Refining a nanobody against a bacterial SnoaL-like domain protein

The target, a bacterial SnoaL-like domain-containing protein: MTPFDDPQAELAWMFLQSLCEGGDLDEGFALLSNDFTYWSIVTRTELDKKTFRRAVERRKQVFEVNIELIRCVNEGETVVVEGHCDGVSADRTRYDSPFVCIFETRDGMIISLREYSDTQSLAEVYPVACATPGRC

The starting nanobody: EVQLVESGGGLVQPGGSLRLSCTTSTSLSNFPLPGWYRQAPGKQRELVASINRSGYTSYADSMKGRFTISRDNARNTVFLEMNNLTTEDTAVYYCNARSRGGRRGGTQYWGQGTQVTVSS

Structure prediction before any mutation:
Amino acid sequence: MTPFDDPQAELAWMFLQSLCEGGDLDEGFALLSNDFTYWSIVTRTELDKKTFRRAVERRKQVFEVNIELIRCVNEGETVVVEGHCDGVSADRTRYDSPFVCIFETRDGMIISLREYSDTQSLAEVYPVACATPGRC
Amino acid sequence: EVQLVESGGGLVQPGGSLRLSCTTSTSLSNFPLPGWYRQAPGKQRELVASINRSGYTSYADSMKGRFTISRDNARNTVFLEMNNLTTEDTAVYYCNARSRGGRRGGTQYWGQGTQVTVSS
């Protein structure tokens, strides 16, 4: 077990775990401010808290994921989490992607998440989800 | 072993108040986000309120303004003050806490629950 030295890094990882197989979305979303925003390199669009929750719920209906921590660094209220994500879709296509998540925090709450991951691996599982023109 | 013990439930008339307590068997500071859930008969368990280690709180929309969560680290206790209760608040209330995690996250612990009944 690798405990974090920083409470903000601990909350960021706890939040990411809540999105995974066996996670508790109510617990995880309680870590987010009401004005929380999510951005992903896959879609290049910004979602509010409610829209992001619906997107996570839809993804969990298609496949579950697990994550492993590679490392976490932070400076002040910014937390960067590097990890590895894996899952298997209903048609047995394996999803396998390293990721970097950049969190901003304020007053003990998460106010934003920017997610960077392998868009090519996602396109193989969800062909229409490619964020880069000419790559799908 | 980590144990969470709830108390303070009971029968109350509509418009009344109750204060629930949850005492942790280990230091409350070991838990990043202790909180309260409830489950009414035939319904799914739902989050009521949570309080992080820094004292910042989150509430389900339906409880906002009527319920207050607080913590006392010296007594290893999390409180839920419930005011202006209605029959819709009748449920078993559960204390919840998740231990600090490592690479795979922490363990979620639940109390046995305390019954709150709002009836005239």

Residues are numbered sequentially along each chain, not by an antibody scheme. The target site combined acidic residues (Glu10, Asp24, Asp26, Glu27, Asp107) with nonpolar ones (Met14, Ala30, Leu31, Met109). The binder's CDR1 lay against the helical residues Glu10, Met14, Glu27 and Leu31, its CDR2 reached the loop around Gly108, and its arginines paired with Glu10 and Glu27. From the binder's framework, Tyr37 hydrogen-bonded to target Asp24 and Leu47 rested on Asp26.

All structures and binding outcomes here were computed, not measured. Each step made one or more swaps in the template, meaning the best binder so far.

Step 1 was Leu33→Tyr/Arg100→Lys/Gly102→Leu. Binder Leu33 had rested on target Glu27 and Leu31, Arg100 had paired with target Glu10 and hydrogen-bonded to the Phe4 backbone, and Gly102 had grazed target Trp13. In this variant, the predicted bond with the target was far weaker than in the template. No reliable binding geometry emerged, so the loss could not be traced to any one swap.

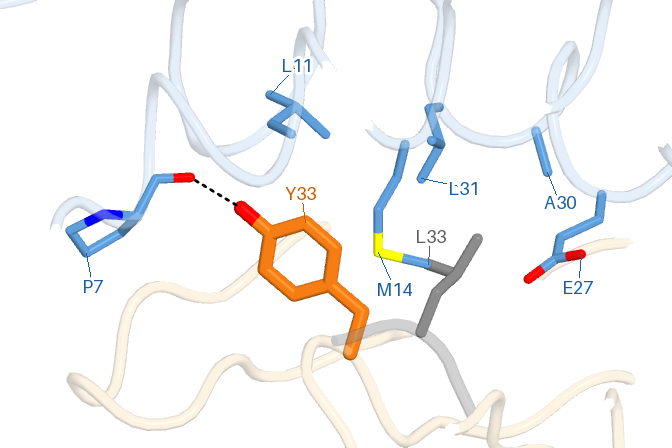
Leu33→Tyr near target Met14, Glu27 and Leu31, with the old side chain gray, the new one orange and target residues blue. Throughout, dashed lines are the polar contacts of just the one model drawn; some don't hold up in repeat predictions, and the text doesn't count them.

Step 2 was Tyr56→His/Ser58→Thr/Arg100→Tyr. In CDR2, Tyr56 had lain against target Asp107 and Met109, and Ser58 against Ala30, while Arg100 in CDR3 had held target Glu10. Per the model, these swaps probably lowered affinity sharply. The binder's placement became uncertain. Losing a positive charge beside Glu10 may have contributed, but that swap was not isolated.

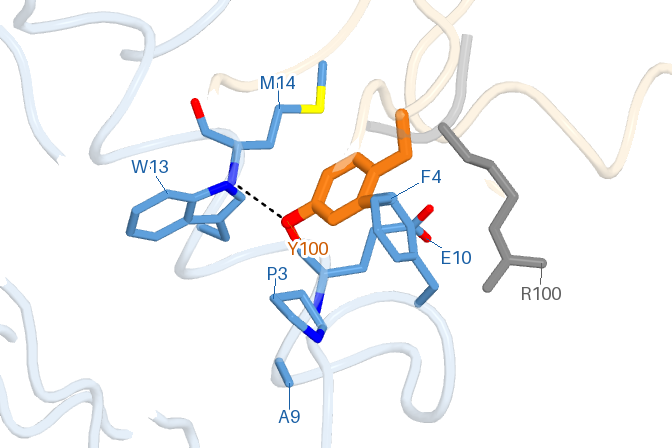
Arg100→Tyr beside target Phe4, Glu10 and Trp13.

Step 3 was Tyr56→His/Ser58→Leu/Arg98→Gln. It changed the same CDR2 positions along with Arg98, which had formed a salt bridge to target Glu27. According to the prediction, the variant bound worse than the template. Its contacts could not be assigned with confidence. Glutamine can hydrogen-bond but cannot form an ion pair, which was one possible cost.

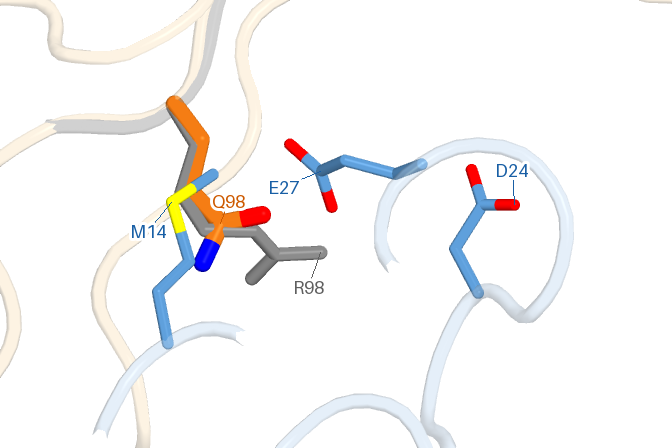
Arg98→Gln, laid onto the template's pose, with target Met14, Asp24 and Glu27.

Step 4 was Ser58→Tyr alone, replacing a small side chain that had touched target Ala30. In this variant, the modelled bond was far stronger, and it became the template. Tyr58 kept Ala30, added target Leu31, Gly108 and Met109, and hydrogen-bonded to the Gly108 backbone. Binder Leu33 also gained target Met14, while hydrogen bonds from binder Asn52 to Gly108 and from binder Arg103 to Trp13 disappeared. The ring probably filled the space between helix and loop, covering nonpolar surface beyond serine's reach while still offering a hydroxyl.

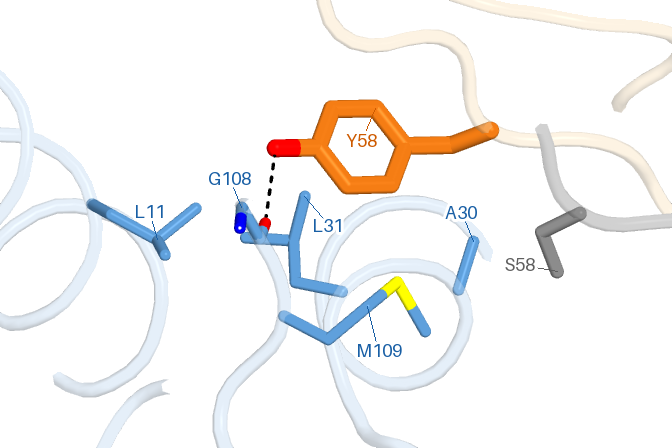
Ser58→Tyr among target Ala30, Leu31, Gly108 and Met109.

Step 5 was Pro34→Val, at a CDR1 residue with no consistent target contact. Per the model, the swap probably cut affinity greatly, and no dependable complex was obtained. Contacts did not explain this. Proline restricts the backbone, so it may have held neighboring Leu33 in position.

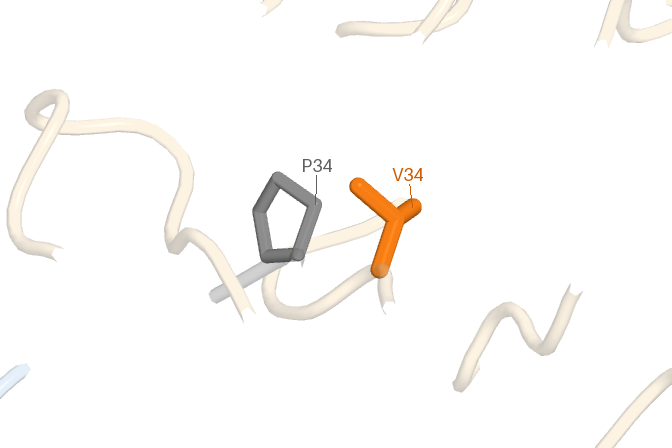
Pro34→Val, with no target residue close enough to be drawn.

Step 6 was Pro32→Asn/Gly102→Ala/Arg104→Gly. Pro32 had sat against target Glu10 and Met14, Gly102 had brushed target Trp13, and the Arg104 backbone had hydrogen-bonded to target Gln17. According to the prediction, the variant bound much worse than the template. Its position on the target was unresolved. Each swap added or removed a proline or glycine, so altered loop shape was a plausible cause.

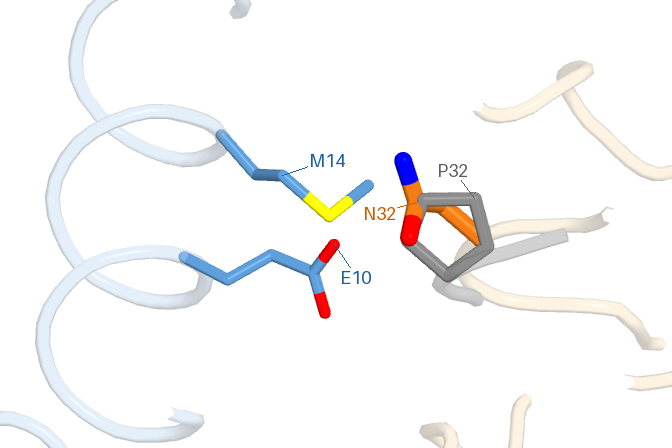
Pro32→Asn, laid onto the template's pose, beside target Glu10 and Met14.

Step 7 was Tyr58→Arg. The tyrosine had spanned target Ala30, Leu31, Gly108 and Met109. In the arginine variant, the computed bond was far weaker than in the template, with no trustworthy pose. Although the wider site was acidic, this patch was largely nonpolar, and it probably suited a flat ring better than a flexible, charged chain.

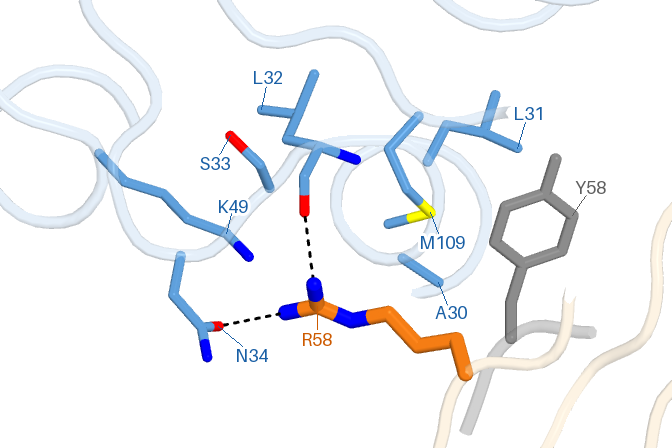
Tyr58→Arg with target Ala30, Leu31, Asn34, Lys49 and Met109.

Step 8 was Leu33→Thr/Arg53→Trp/Gly102→Ala. Leu33 had contacted target Met14, Glu27 and Leu31, Arg53 had paired with target Glu10, and Gly102 had skimmed target Trp13. Per the model, the combination probably lowered affinity steeply. Thr33 scarcely reached leucine's partners, Trp53 lay on target Pro7 and Leu11 without the salt bridge, and Ala102 made only glancing contact. Binder Tyr56 moved from Gly108 to Met109, and Tyr58 lost Leu31 and its hydrogen bond. The tryptophan's new packing apparently could not repay these losses.

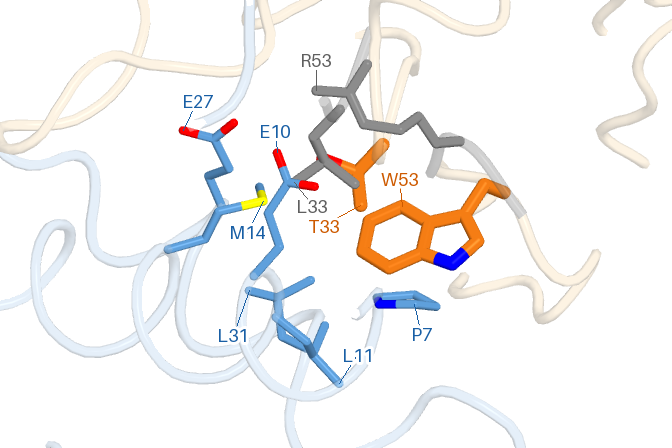
Leu33→Thr/Arg53→Trp with target Pro7, Glu10, Leu11, Met14, Glu27 and Leu31.

Step 9 was Ser54→Ala/Tyr58→Ser/Arg98→Ser. Ser54 had just reached target Pro7, Tyr58 had bridged the target's Ala30 helix and Gly108 loop, and Arg98 had paired with target Glu27. According to the prediction, this variant bound far worse than the template. It could not be placed reliably. Undoing step 4 was a likely contributor, perhaps compounded by the missing charge.

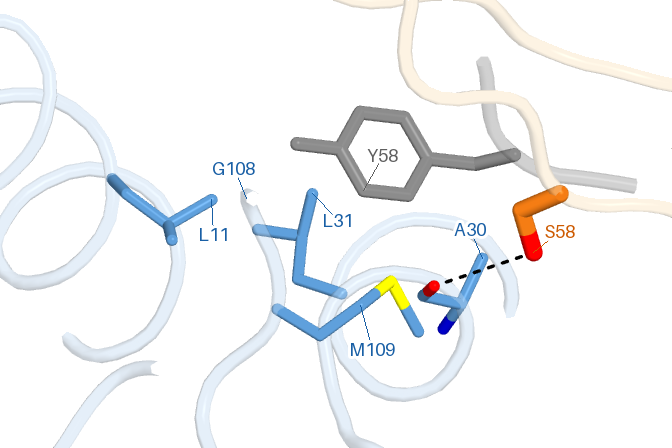
Tyr58→Ser among target Leu11, Ala30, Leu31, Gly108 and Met109.

Step 10 was Tyr56→Gln. In the current template, this tyrosine lay against target Asp107 and Gly108. In the variant, the expected bond was much weaker, and the arrangement of the complex was uncertain. Glycine leaves a loop's backbone exposed, and a broad ring probably covered that surface better than glutamine could.

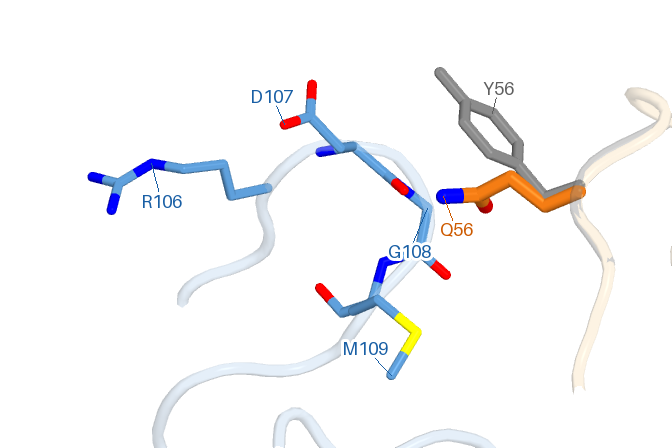
Tyr56→Gln, laid onto the template's pose, beside target Arg106 through Met109.

Step 11 was Gly105→Tyr, at a CDR3 residue that had lightly touched target Gln17. Per the model, the swap probably lowered affinity. Tyr105 contacted target Gln17, Ser18 and Gly23, and its backbone hydrogen-bonded to Gln17, but the binder shifted. Despite gains elsewhere, binder Pro32, Leu33 and Tyr56 lost their packing against target Glu10, Met14 and Gly108, respectively. Making room for the ring seemed to disturb a better overall fit.

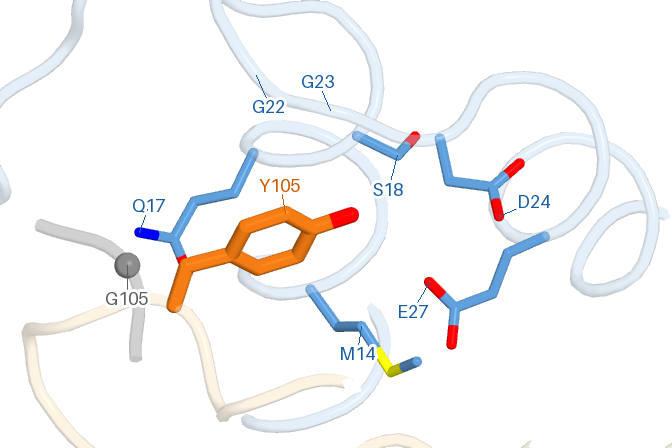
Gly105→Tyr near target Gln17, Ser18 and Gly23.

Step 12 was Ser54→Met, where the serine had grazed target Pro7. According to the prediction, the variant bound worse than the template. Met54 settled against target Pro7 and Gly108, and binder Asn52 regained its hydrogen bond to Gly108. However, binder Tyr58 lost Leu31 and Gly108, including its hydrogen bond. The long side chain may have competed with Tyr58 for the same loop.

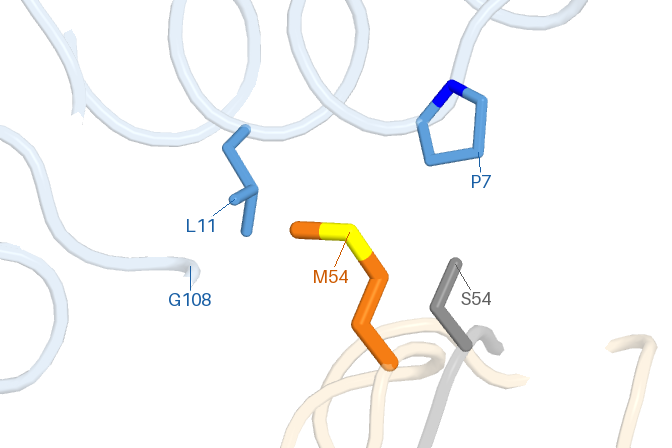
Ser54→Met beside target Pro7, Leu11 and Gly108.

Step 13 was Leu33→His/Arg100→Asn/Arg103→Val. Leu33 had sat among target Met14, Glu27 and Leu31, Arg100 had paired with target Glu10, and Arg103 had touched target Leu69 and hydrogen-bonded to its backbone. In this variant, the predicted bond was far weaker than in the template. No clear pose emerged, and the effects of changing packing, charge and reach could not be separated.

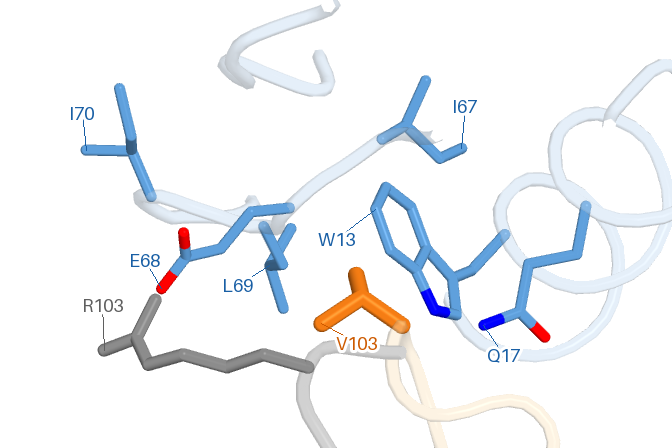
Arg103→Val, laid onto the template's pose, with target Trp13, Gln17 and Leu69.

Step 14 was Tyr56→Asp, again replacing the ring beside target Asp107 and Gly108. Per the model, it probably reduced affinity greatly, leaving the contacts undetermined. Repulsion from Asp107 was possible, but neutral glutamine had also fared badly, so loss of the ring was the simpler shared explanation.

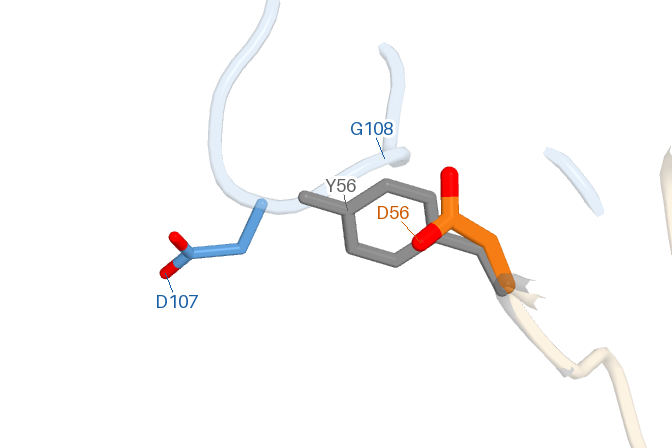
Tyr56→Asp, laid onto the template's pose, beside target Asp107 and Gly108.

Step 15 was Leu33→Met, at the residue facing target Met14, Glu27 and Leu31. According to the prediction, the variant bound far worse than the template, and it had no convincing placement. Since methionine is also nonpolar, leucine's branched shape probably mattered as well as its hydrophobicity.

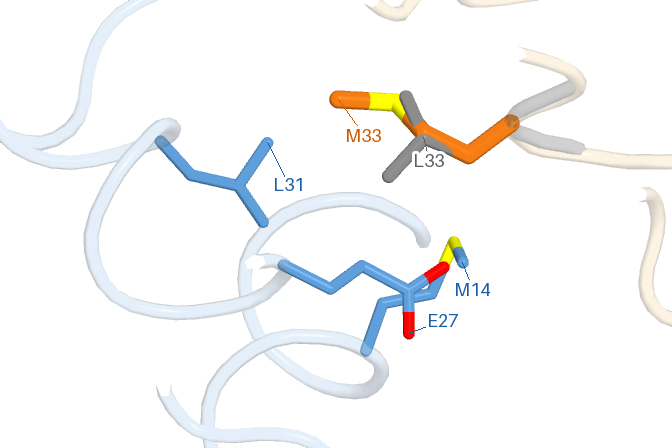
Leu33→Met, laid onto the template's pose, among target Met14, Glu27 and Leu31.

Step 16 was Ser54→Asp/Asn96→Gln/Gly102→Ser. The old residues had made only faint contact with target Pro7, Glu27 and Trp13, respectively. In this variant, the computed bond was stronger, and all three swaps joined Tyr58 in the template. Asp54 rested on Pro7 and Gln96 hydrogen-bonded to Glu27, while Ser102 still only brushed Trp13. Glutamine's extra methylene may have brought its amide within reach, but no swap could be credited individually.

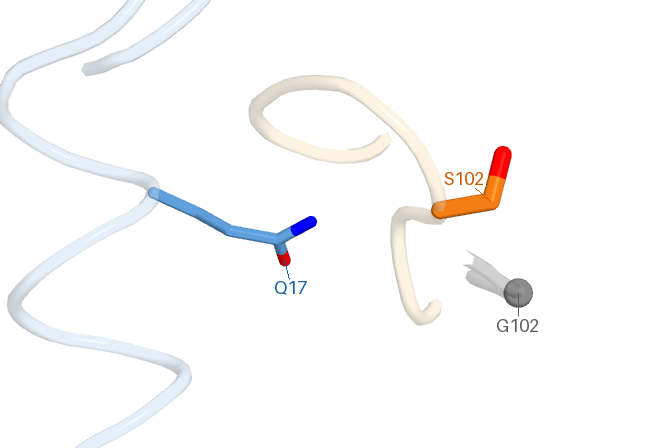
Gly102→Ser near target Gln17, with the old binder laid onto the new pose.

Step 17 was Pro32→Asn/Arg98→Lys/Gly101→Tyr. Pro32 had contacted target Glu10 and Met14, Arg98 had lain on target Met14 and paired with Glu27, and Gly101 had lacked a steady partner. Per the model, these swaps probably lowered affinity sharply. Asn32 and Lys98 kept the old contacts, Tyr101 reached target Thr2 and Phe4, and target Glu27 lost binder Gln96 but gained binder Tyr37 and Leu47. These changes did not readily explain so large a drop.

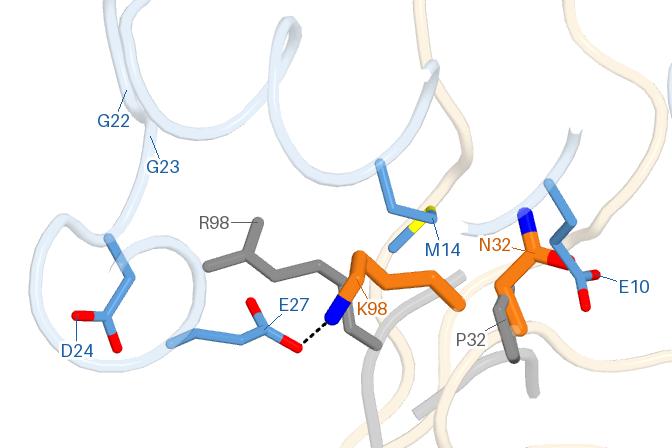
Arg98→Lys/Pro32→Asn with target Glu10, Met14, Asp24 and Glu27.

Step 18 was Asp54→Glu/Tyr56→Trp/Arg100→Lys. Asp54 had touched target Pro7, Tyr56 had covered target Asp107 and Gly108, and Arg100 had paired with target Glu10. According to the prediction, the variant bound much worse than the template. The binder moved, and none of the new residues held a consistent contact. Each swap preserved chemical class, suggesting that size or geometry mattered at one or more of these positions.

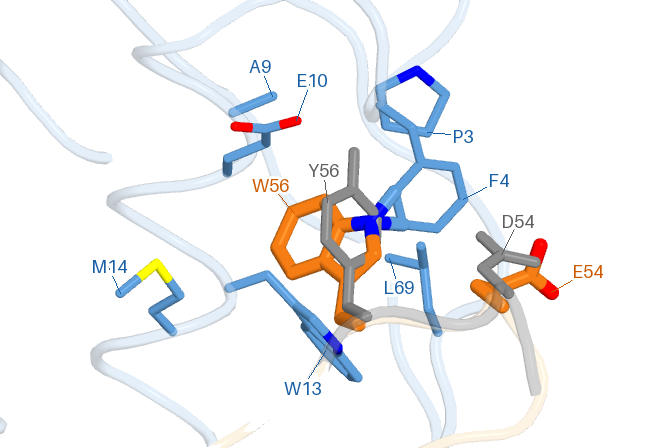
Tyr56→Trp/Asp54→Glu, with the old binder laid onto the new pose, near target Phe4, Glu10, Trp13 and Met14.

The best design overall came from step 16. It carried Ser54→Asp/Ser58→Tyr/Asn96→Gln/Gly102→Ser and was predicted to bind far better than the starting nanobody.

Its sequence: EVQLVESGGGLVQPGGSLRLSCTTSTSLSNFPLPGWYRQAPGKQRELVASINRDGYTYYADSMKGRFTISRDNARNTVFLEMNNLTTEDTAVYYCQARSRGSRRGGTQYWGQGTQVTVSS

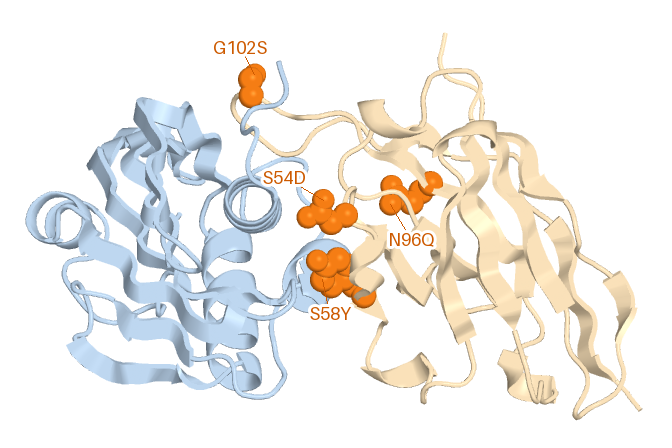
The final complex, with the target pale blue, the binder pale orange and side chains that differ from the start as orange spheres.

For this target, the predictions favored tyrosines at binder positions 56 and 58. Tyr58, the only swap to help on its own, ended up against target Leu11, Ala30, Leu31, Gly108 and Met109, with a hydrogen bond to the Gly108 backbone, while Tyr56 covered target Asp107 and Gly108. In CDR1, they favored leucine at 33 against the target's helices and proline at 34. Binder Pro32, on target Glu10 and Met14, also appeared worth keeping, though it was never changed alone.

Around that packing, the favored design answered the target's acids with Arg53 and Arg100 for Glu10, and Arg98 and Gln96 for Glu27. It also had a short aspartate at 54 against target Pro7. Support for these choices came from combined swaps and was therefore less direct. The predictions argued against replacing either tyrosine with a nonaromatic polar or charged residue, adding bulk at 54 or 105, or assuming that a chemically similar side chain would fit. They also disfavored new contacts that came at the expense of the packing by Leu33, Tyr56 and Tyr58.